# Reshaping a nanobody against a DUF2489 domain

The target is a DUF2489 domain-containing protein from Myxococcales: MAEVPPTIRMQLCIEDVLRNRVPLFDGVERLLGISEQVPELARDRDLRKLAELLAQVEHLPIGAARAHWQREALHRVDRELMELERRHQDAVFYACRRLQDALGRLLA

The starting binder is a nanobody: QVQLVETGGGLVQAGGSLRLSCAASGNIPTIDFMGWYRQAPGKQRELVAAIFLDGTINYADSVQGRFTISRDNAKNAVYLQMNSLTPEDTAVYFCNAILYVPGSYDRYYNYWGQGTQVTVSS

The predicted pose of the binder on its target:
């Protein structure tokens, strides 16, 4: 995967988010990480919006951080995480669809 | 193990057309991405055309309007119709596929064909 262009890796990550293949904010975190390799998107408003949304959930166990939490603690906080995912899903999906358009223009 | 086999390359005069084909062999899981790259002597490999699982298509600026990518999901194949060819299109063309395997630890598997030569004479 490292040999795959970062713009392609972003498009694949967006499809994972939109197809619910990964937890919403795990996908957002991965997407933002890949985007650091695409300087043409450094000022993109949809990436900035996604970063703002991710910041609201960074206190919760997303991605690899979940391994550091006790199972009982995860049960208690996952309800909050699910509610935040539900609240922000439409905004994340909107930003992702706009990013797909921007990524297509970068190749073209 | 998945193998990609390209066909359709060759020698053509400027202004001519070629159609490249690439088929994946084996029992293939979901193919999230199929694309064509090319590499001219002394240059880096570049993406020419891509088609994603959701049907999104991207082209390099240099081929937009002249090349058409398509895929046949039943045959696990991708095609590149190349029209109005110029000597600058001369390169080895490589098929690429990225497969998604549910439940797999790595999830994504990246495969390359061996390449097919396209030569456009003036």
């Amino acid at each position: 995967m490292a040999e795959v262009p970062p713009t392609i890796r972003m498009q694949l990550c967006i499809e994972d988010v939109l197809r619910n293949r990964v937890p919403l904010f795990d996908g957002v975190e991965r997407l933002l990480g890949i985007s650091e390799q695409v300087p043409e998107l450094a000022r993109d408003r949809d990436l900035r919006k996604l970063a703002e949304l991710l910041a609201q959930v960074e206190h919760l166990p997303i991605g690899a951080a979940r391994a550091h939490w006790q199972r009982e603690a995860l049960h208690r906080v996952d309800r909050e995480l699910m509610e935040l995912e539900r609240r922000h899903q439409d905004a994340v999906f909107y930003a992702c669809r706009r990013l797909q358009d921007a990524l297509g223009r970068l190749l073209a | 193990q998945v193998q990609l086999v390209e066909t359709g390359g060759g020698l053509v005069q400027a202004g001519g057309s070629l159609r490249l084909s690439c088929a994946a062999s084996g029992n293939i899981p979901t193919i999230d991405f199929m694309g064509w790259y090319r590499q001219a002597p002394g240059k880096q490999r570049e993406l020419v055309a891509a088609i994603f699982l959701d049907g999104t298509i991207n082209y390099a600026d240099s081929v937009q309007g002249r090349f058409t990518i398509s895929r046949d999901n039943a045959k696990n194949a991708v095609y590149l119709q190349m029209n109005s060819l110029t000597p600058e299109d001369t390169a080895v063309y490589f098929c690429n596929a990225i497969l998604y395997v549910p439940g797999s630890y790595d999830r994504y598997y990246n495969y390359w064909g061996q390449g097919t030569q396209v030569t456009v004479s003036s």

The site is mostly helical. It offers hydrophobic side chains (Ile8, Leu12, Leu107), polar ones (Gln11, Gln100) and a charged cluster (Glu15, Asp16, Arg19, Arg21), with Met1 and Val4 on the N-terminal loop.

All structures and binding effects here are computed, not measured. Residues are numbered sequentially along each chain, without an antibody numbering scheme. Each trial makes replacements in the binder and is compared with the best design so far, called the reference.

## Y108R

Q: Does Y108R bring about stronger predicted binding than the starting design?

A: Yes, predicted binding is stronger. In CDR3, Tyr108 hydrogen-bonds to the target's Asp16 and rests against Met1. Arginine keeps the Met1 contact, reaches Leu12 and forms a salt bridge with Asp16. That charge pairing probably outweighs repulsion from the target's nearby Arg21. This variant becomes the reference.

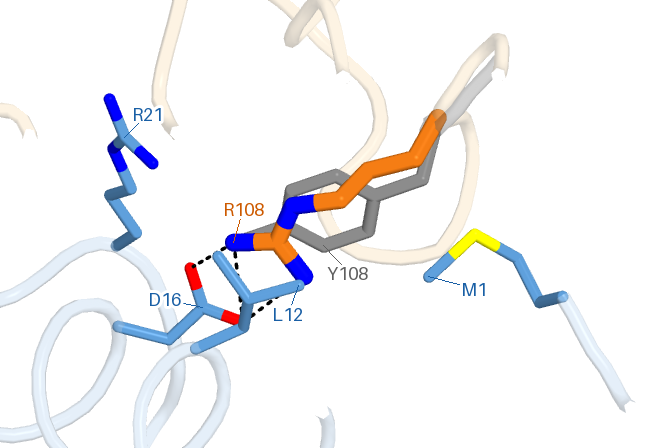
Y108R beside the target's Met1, Leu12, Asp16 and Arg21, with the old side chain gray, the new one orange and target residues blue. Each close-up shows one of several predicted models, with close polar atoms joined by dashes; the text counts only contacts that most of the models share.

## N58S

Q: Would the N58S variant be expected to bind better or worse than the reference?

A: Neither; about the same. This CDR2 position gives up a hydrogen bond to the target's Gln11 for one to the Gly104 backbone, with serine lying against Leu107. The exchange appears even, and Asn58 stays.

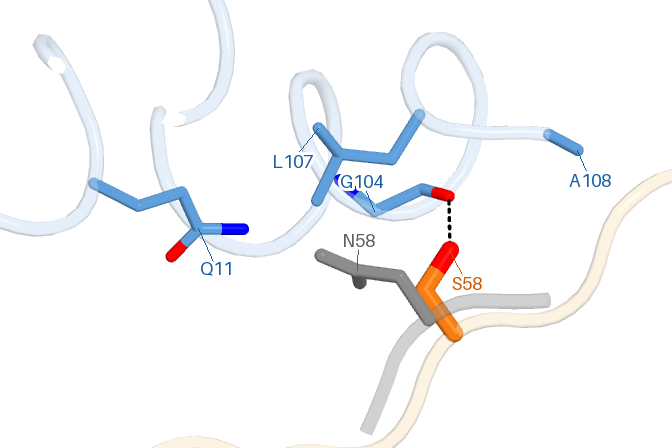
N58S with the target's Gln11, Gly104 and Leu107.

## Y59R and Y100T

Q: Do Y59R and Y100T together reduce predicted affinity?

A: Yes, it seems to fall sharply. In the reference, Tyr59 in CDR2 only grazes the target's Leu107, while Tyr100 in CDR3 leans on Arg21. The variant cannot be placed reliably on the target, so its contacts are unknown and neither replacement can be singled out. Both are dropped.

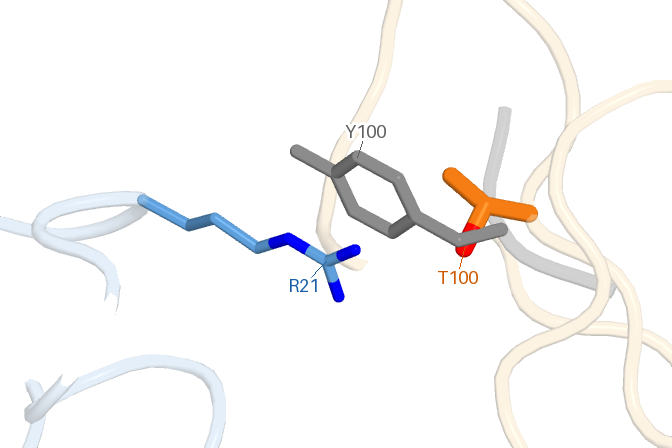
Y100T near the target's Arg21, with the variant laid onto the earlier pose.

## L53K

Q: Does L53K weaken or strengthen the modelled grip?

A: It weakens it. Leu53 in CDR2 touches the target's Glu15 and Arg19. Lysine keeps only the Arg19 contact and makes no salt bridge with Glu15. A positive charge beside arginine is a plausible cost. Leu53 stays.

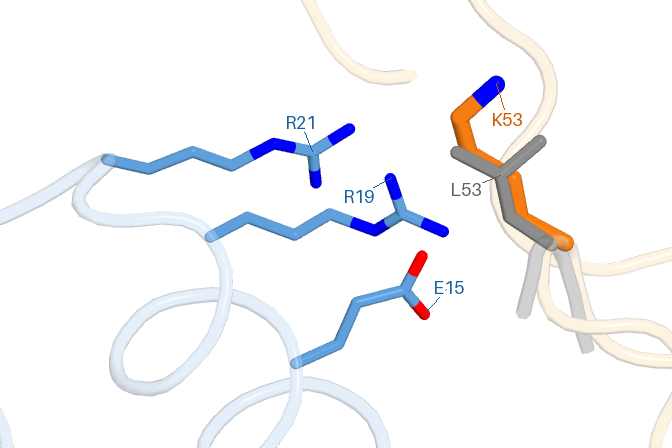
L53K with the target's Glu15, Arg19 and Arg21.

## D54S and N58S

Q: Do D54S and N58S bring about stronger predicted binding?

A: Yes, stronger binding is predicted. In CDR2, Asp54 hydrogen-bonds to the target's Gln100, whereas Ser54 bonds to Glu15. Ser58 again swaps Gln11 for the Gly104 backbone. Since N58S alone is neutral, the gain likely comes from D54S or the combination: a neutral hydroxyl should suit Glu15 better than another negative charge. Both replacements enter the reference.

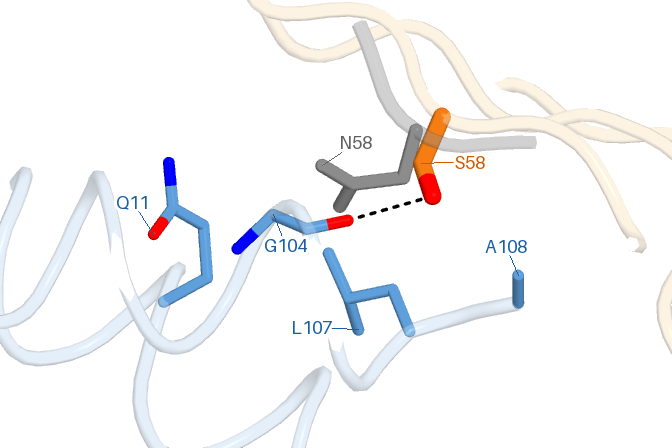
N58S, one of this pair, with the target's Gln11, Gly104 and Leu107.

## T56F

Q: Would the T56F variant be expected to bind better or worse?

A: Better than the reference. Thr56 in CDR2 scarcely reaches the target's Gln11 and Glu15. Phenylalanine spreads across Gln11, Gln100, Gly104 and Leu107. Glycine has no side chain, which probably leaves room for the ring to bury otherwise unused surface. Phe56 is carried forward.

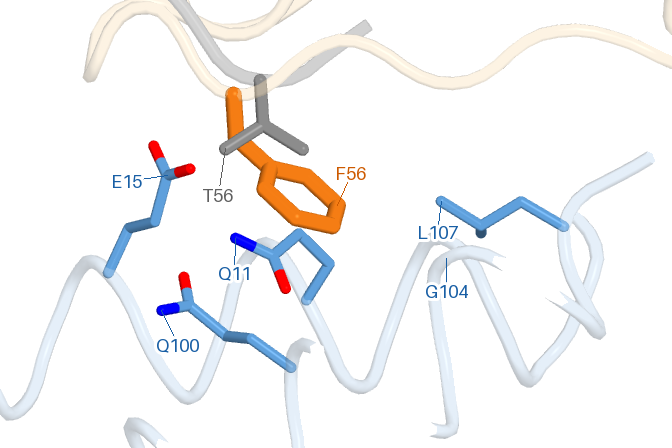
T56F with the target's Gln11, Glu15, Gln100, Gly104 and Leu107.

## R108Y

Q: Does R108Y reduce predicted affinity?

A: Yes, it seems to drop steeply. The restored tyrosine leaves the target's Met1, Leu12 and Asp16 for Val4 and Arg9. The whole binder shifts, and its Leu53 loses the target's Arg19. This suggests that the salt bridge helps fix the pose. Arg108 stays.

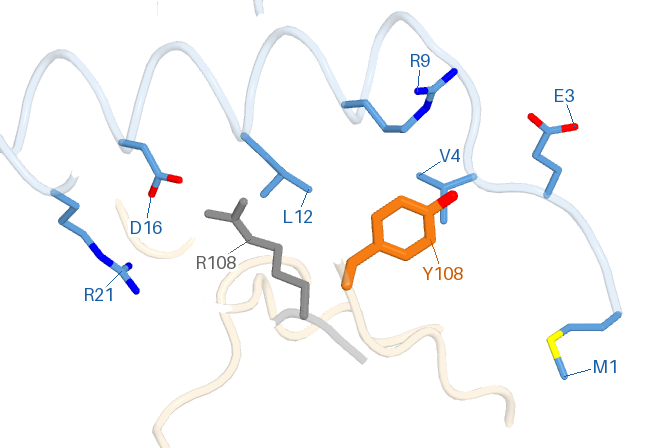
R108Y with the target's Met1, Val4, Arg9, Leu12 and Asp16.

## L53I

Q: Does L53I weaken or strengthen the modelled grip?

A: Neither; it is essentially unchanged. Leucine rests on the target's Arg19, while isoleucine, branched nearer the backbone, just brushes Arg19 and Glu15. Close packing here evidently adds little. Leu53 stays.

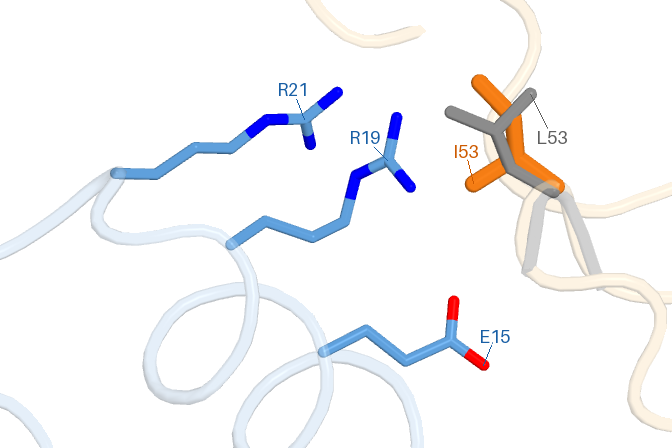
L53I with the target's Glu15, Arg19 and Arg21.

## S58N

Q: Does S58N bring about stronger predicted binding?

A: No, predicted binding weakens. Asparagine still touches the target's Leu107, but loses the bond to the Gly104 backbone without recovering its earlier one to Gln11. The two residues tie in the earlier trial, so serine's advantage seems to depend on its new neighbours, Ser54 and Phe56. Ser58 stays.

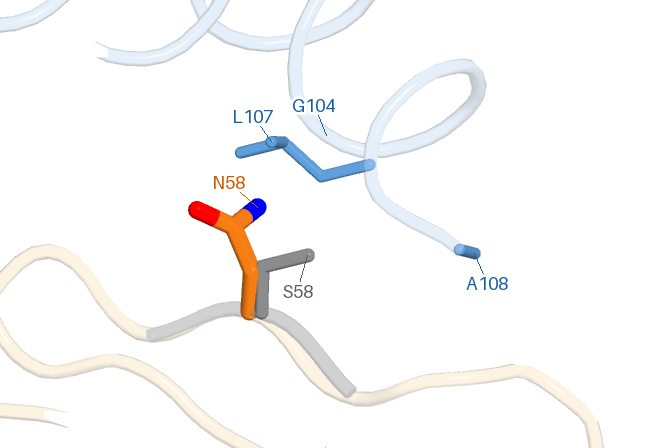
S58N with the target's Gly104, Leu107 and Ala108.

## R108K

Q: Would the R108K variant be expected to bind better or worse?

A: Neither; about the same. Like arginine, lysine lies along the target's Met1 and Leu12 and forms a salt bridge with Asp16. What seems to matter is a positive charge on a long, flexible chain. Arg108 stays.

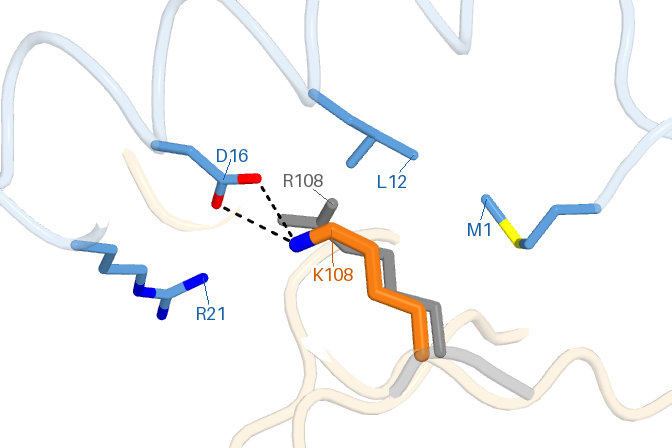
R108K with the target's Met1, Leu12, Asp16 and Arg21.

## F52V and R108I

Q: Do F52V and R108I together reduce predicted affinity?

A: Yes, it seems to fall greatly. In the reference, Phe52 in CDR2 covers the target's Ile8, Gln11, Leu12, Glu15 and Leu107, and Arg108 pairs with Asp16. Valine is much smaller and isoleucine is uncharged, so either could hurt, but no dependable pose emerges to show how. Neither is kept.

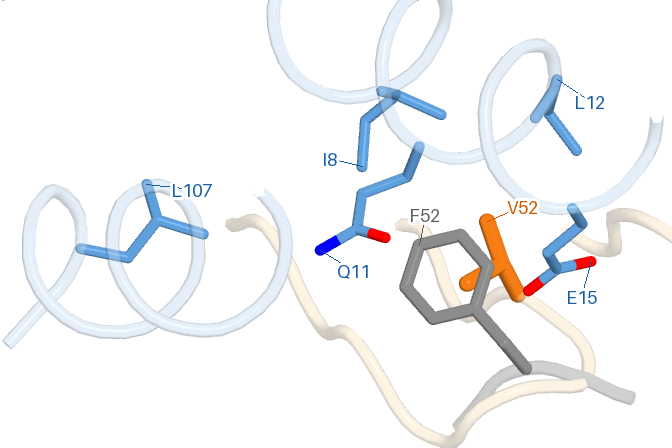
F52V with the target's Ile8, Gln11, Leu12, Glu15 and Leu107.

## F33V and Y100M

Q: Do F33V and Y100M weaken or strengthen the modelled grip?

A: They weaken it greatly. Phe33 in CDR1 sits on the target's Ile8, whereas valine touches Leu12 instead. Methionine hardly reaches the target's Arg21, where Tyr100 rests. New framework contacts do not compensate. The loss of aromatic packing may be responsible, though the two effects cannot be separated. Both are dropped.

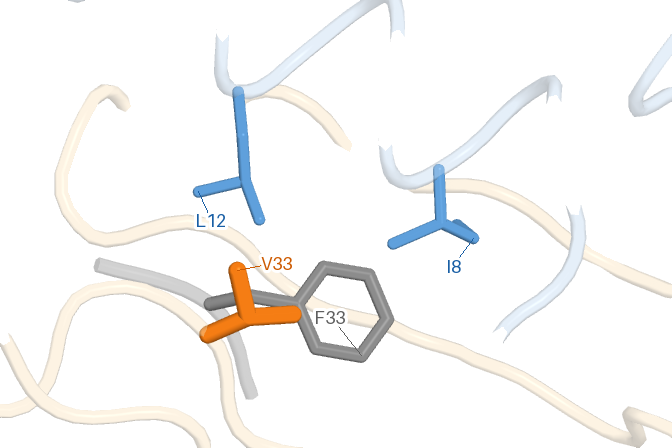
F33V with the target's Ile8 and Leu12.

## R108I and N110Y

Q: Do R108I and N110Y bring about stronger predicted binding?

A: No, predicted binding is far weaker. The pose shifts as Ile108, unable to form the salt bridge, moves to the target's Val4 and Arg9. Asn110 in CDR3 only skims Val4, while tyrosine covers Val4, Pro5 and Ile8. Both new residues make backbone hydrogen bonds to the target's N-terminal loop, yet these apparently cannot replace the original arrangement. Neither is kept.

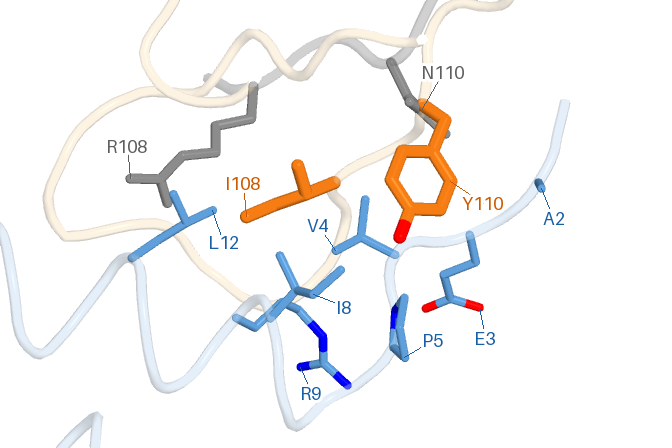
R108I and N110Y with the target's Ala2, Val4, Pro5, Ile8 and Arg9, the old binder laid onto the new pose.

## S58N and R108Y

Q: Would the variant with S58N and R108Y be expected to bind better or worse?

A: Far worse than the reference. Asn58 loses the bond to the target's Gly104, and Tyr108 again leaves Asp16 for Val4 and Arg9. The binder shifts, pulling Phe52 off the target's Leu107 and Phe56 off Gly104. Each replacement is also unfavorable alone, R108Y more so. Both are dropped.

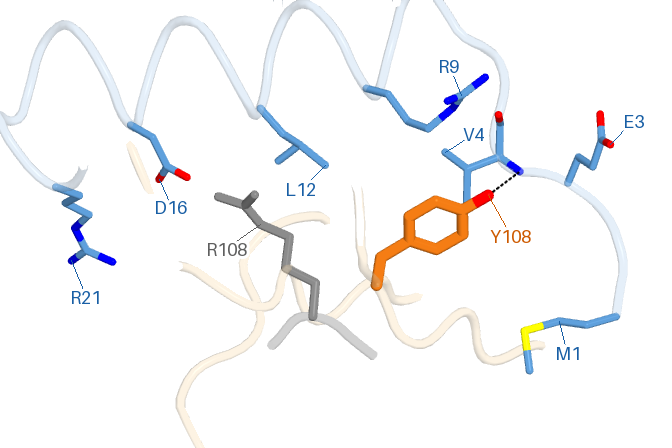
R108Y, one of this pair, with the target's Met1, Val4, Arg9, Leu12 and Asp16.

## F56Q

Q: Does F56Q reduce predicted affinity?

A: Yes, it seems to decrease. Glutamine still touches the target's Gln100 and Gly104 and adds a hydrogen bond to the Gln100 backbone, but loses Gln11 and Leu107. The binder's Ser54 also loses its bond to Glu15. Broad coverage by a ring appears more valuable here than the new polar contact. Phe56 stays.

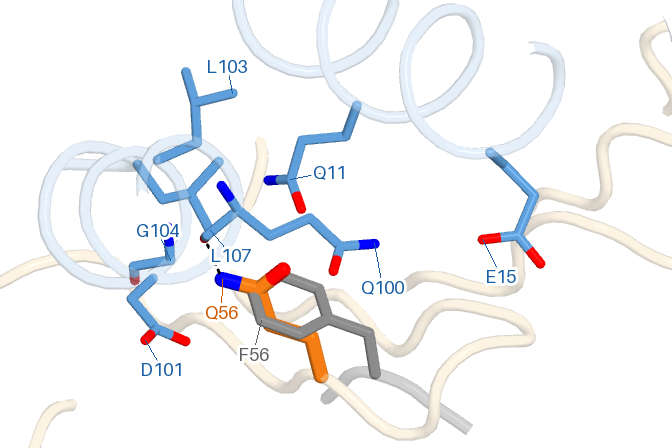
F56Q with the target's Gln11, Gln100, Gly104 and Leu107.

## L53F

Q: Does L53F weaken or strengthen the modelled grip?

A: Neither; it is essentially unchanged. Phenylalanine rests on the target's Arg19 as leucine does. The binder's Asp32 gains a salt bridge with Arg19, and the contacts do not explain why that brings no benefit. Leu53 stays.

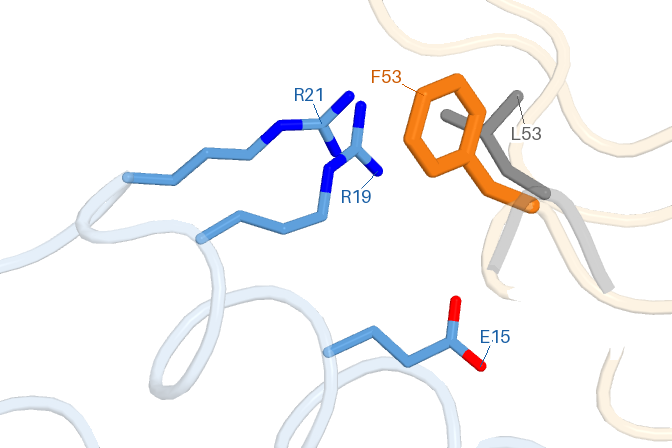
L53F with the target's Glu15, Arg19 and Arg21.

## The best design

The best design carries D54S, T56F, N58S and Y108R. It is predicted to bind far better than the start, with a confidently modelled interface.

Its sequence is: QVQLVETGGGLVQAGGSLRLSCAASGNIPTIDFMGWYRQAPGKQRELVAAIFLSGFISYADSVQGRFTISRDNAKNAVYLQMNSLTPEDTAVYFCNAILYVPGSYDRRYNYWGQGTQVTVSS

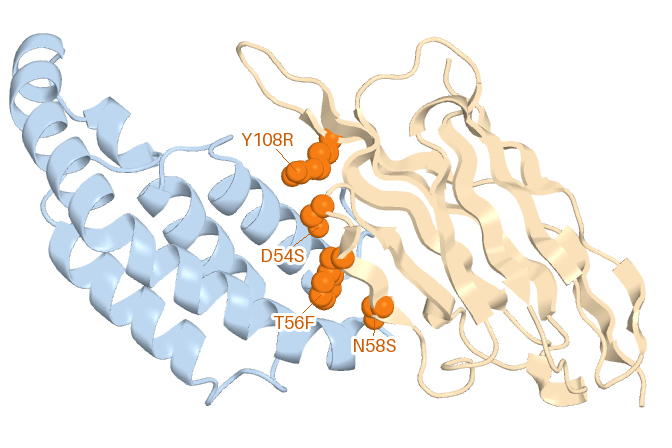
The whole complex, with the target pale blue, the binder pale orange and side chains that differ from the start as orange spheres.

## What this target wants

The predictions favor a long, positive side chain at binder position 108, arginine or lysine, lying along the target's Met1 and Leu12 to pair with Asp16. In CDR2, they favor phenylalanine at 56 over the target's Gly104 and Leu107, flanked by small hydroxyl residues: Ser54 for Glu15 and Ser58 for the Gly104 backbone. Position 53 accepts leucine, isoleucine or phenylalanine alike.

The binder's Phe33, Phe52 and Ile98 cover the hydrophobic patch around the target's Ile8 and Leu12, while Tyr100 and Asp32 meet Arg21. Keeping those three aromatic rings looks prudent, although each is replaced only alongside another change.

The predictions disfavor losing the charge at 108, placing lysine at 53, putting threonine or glutamine at 56, and returning to asparagine at 58 once Ser54 and Phe56 are present.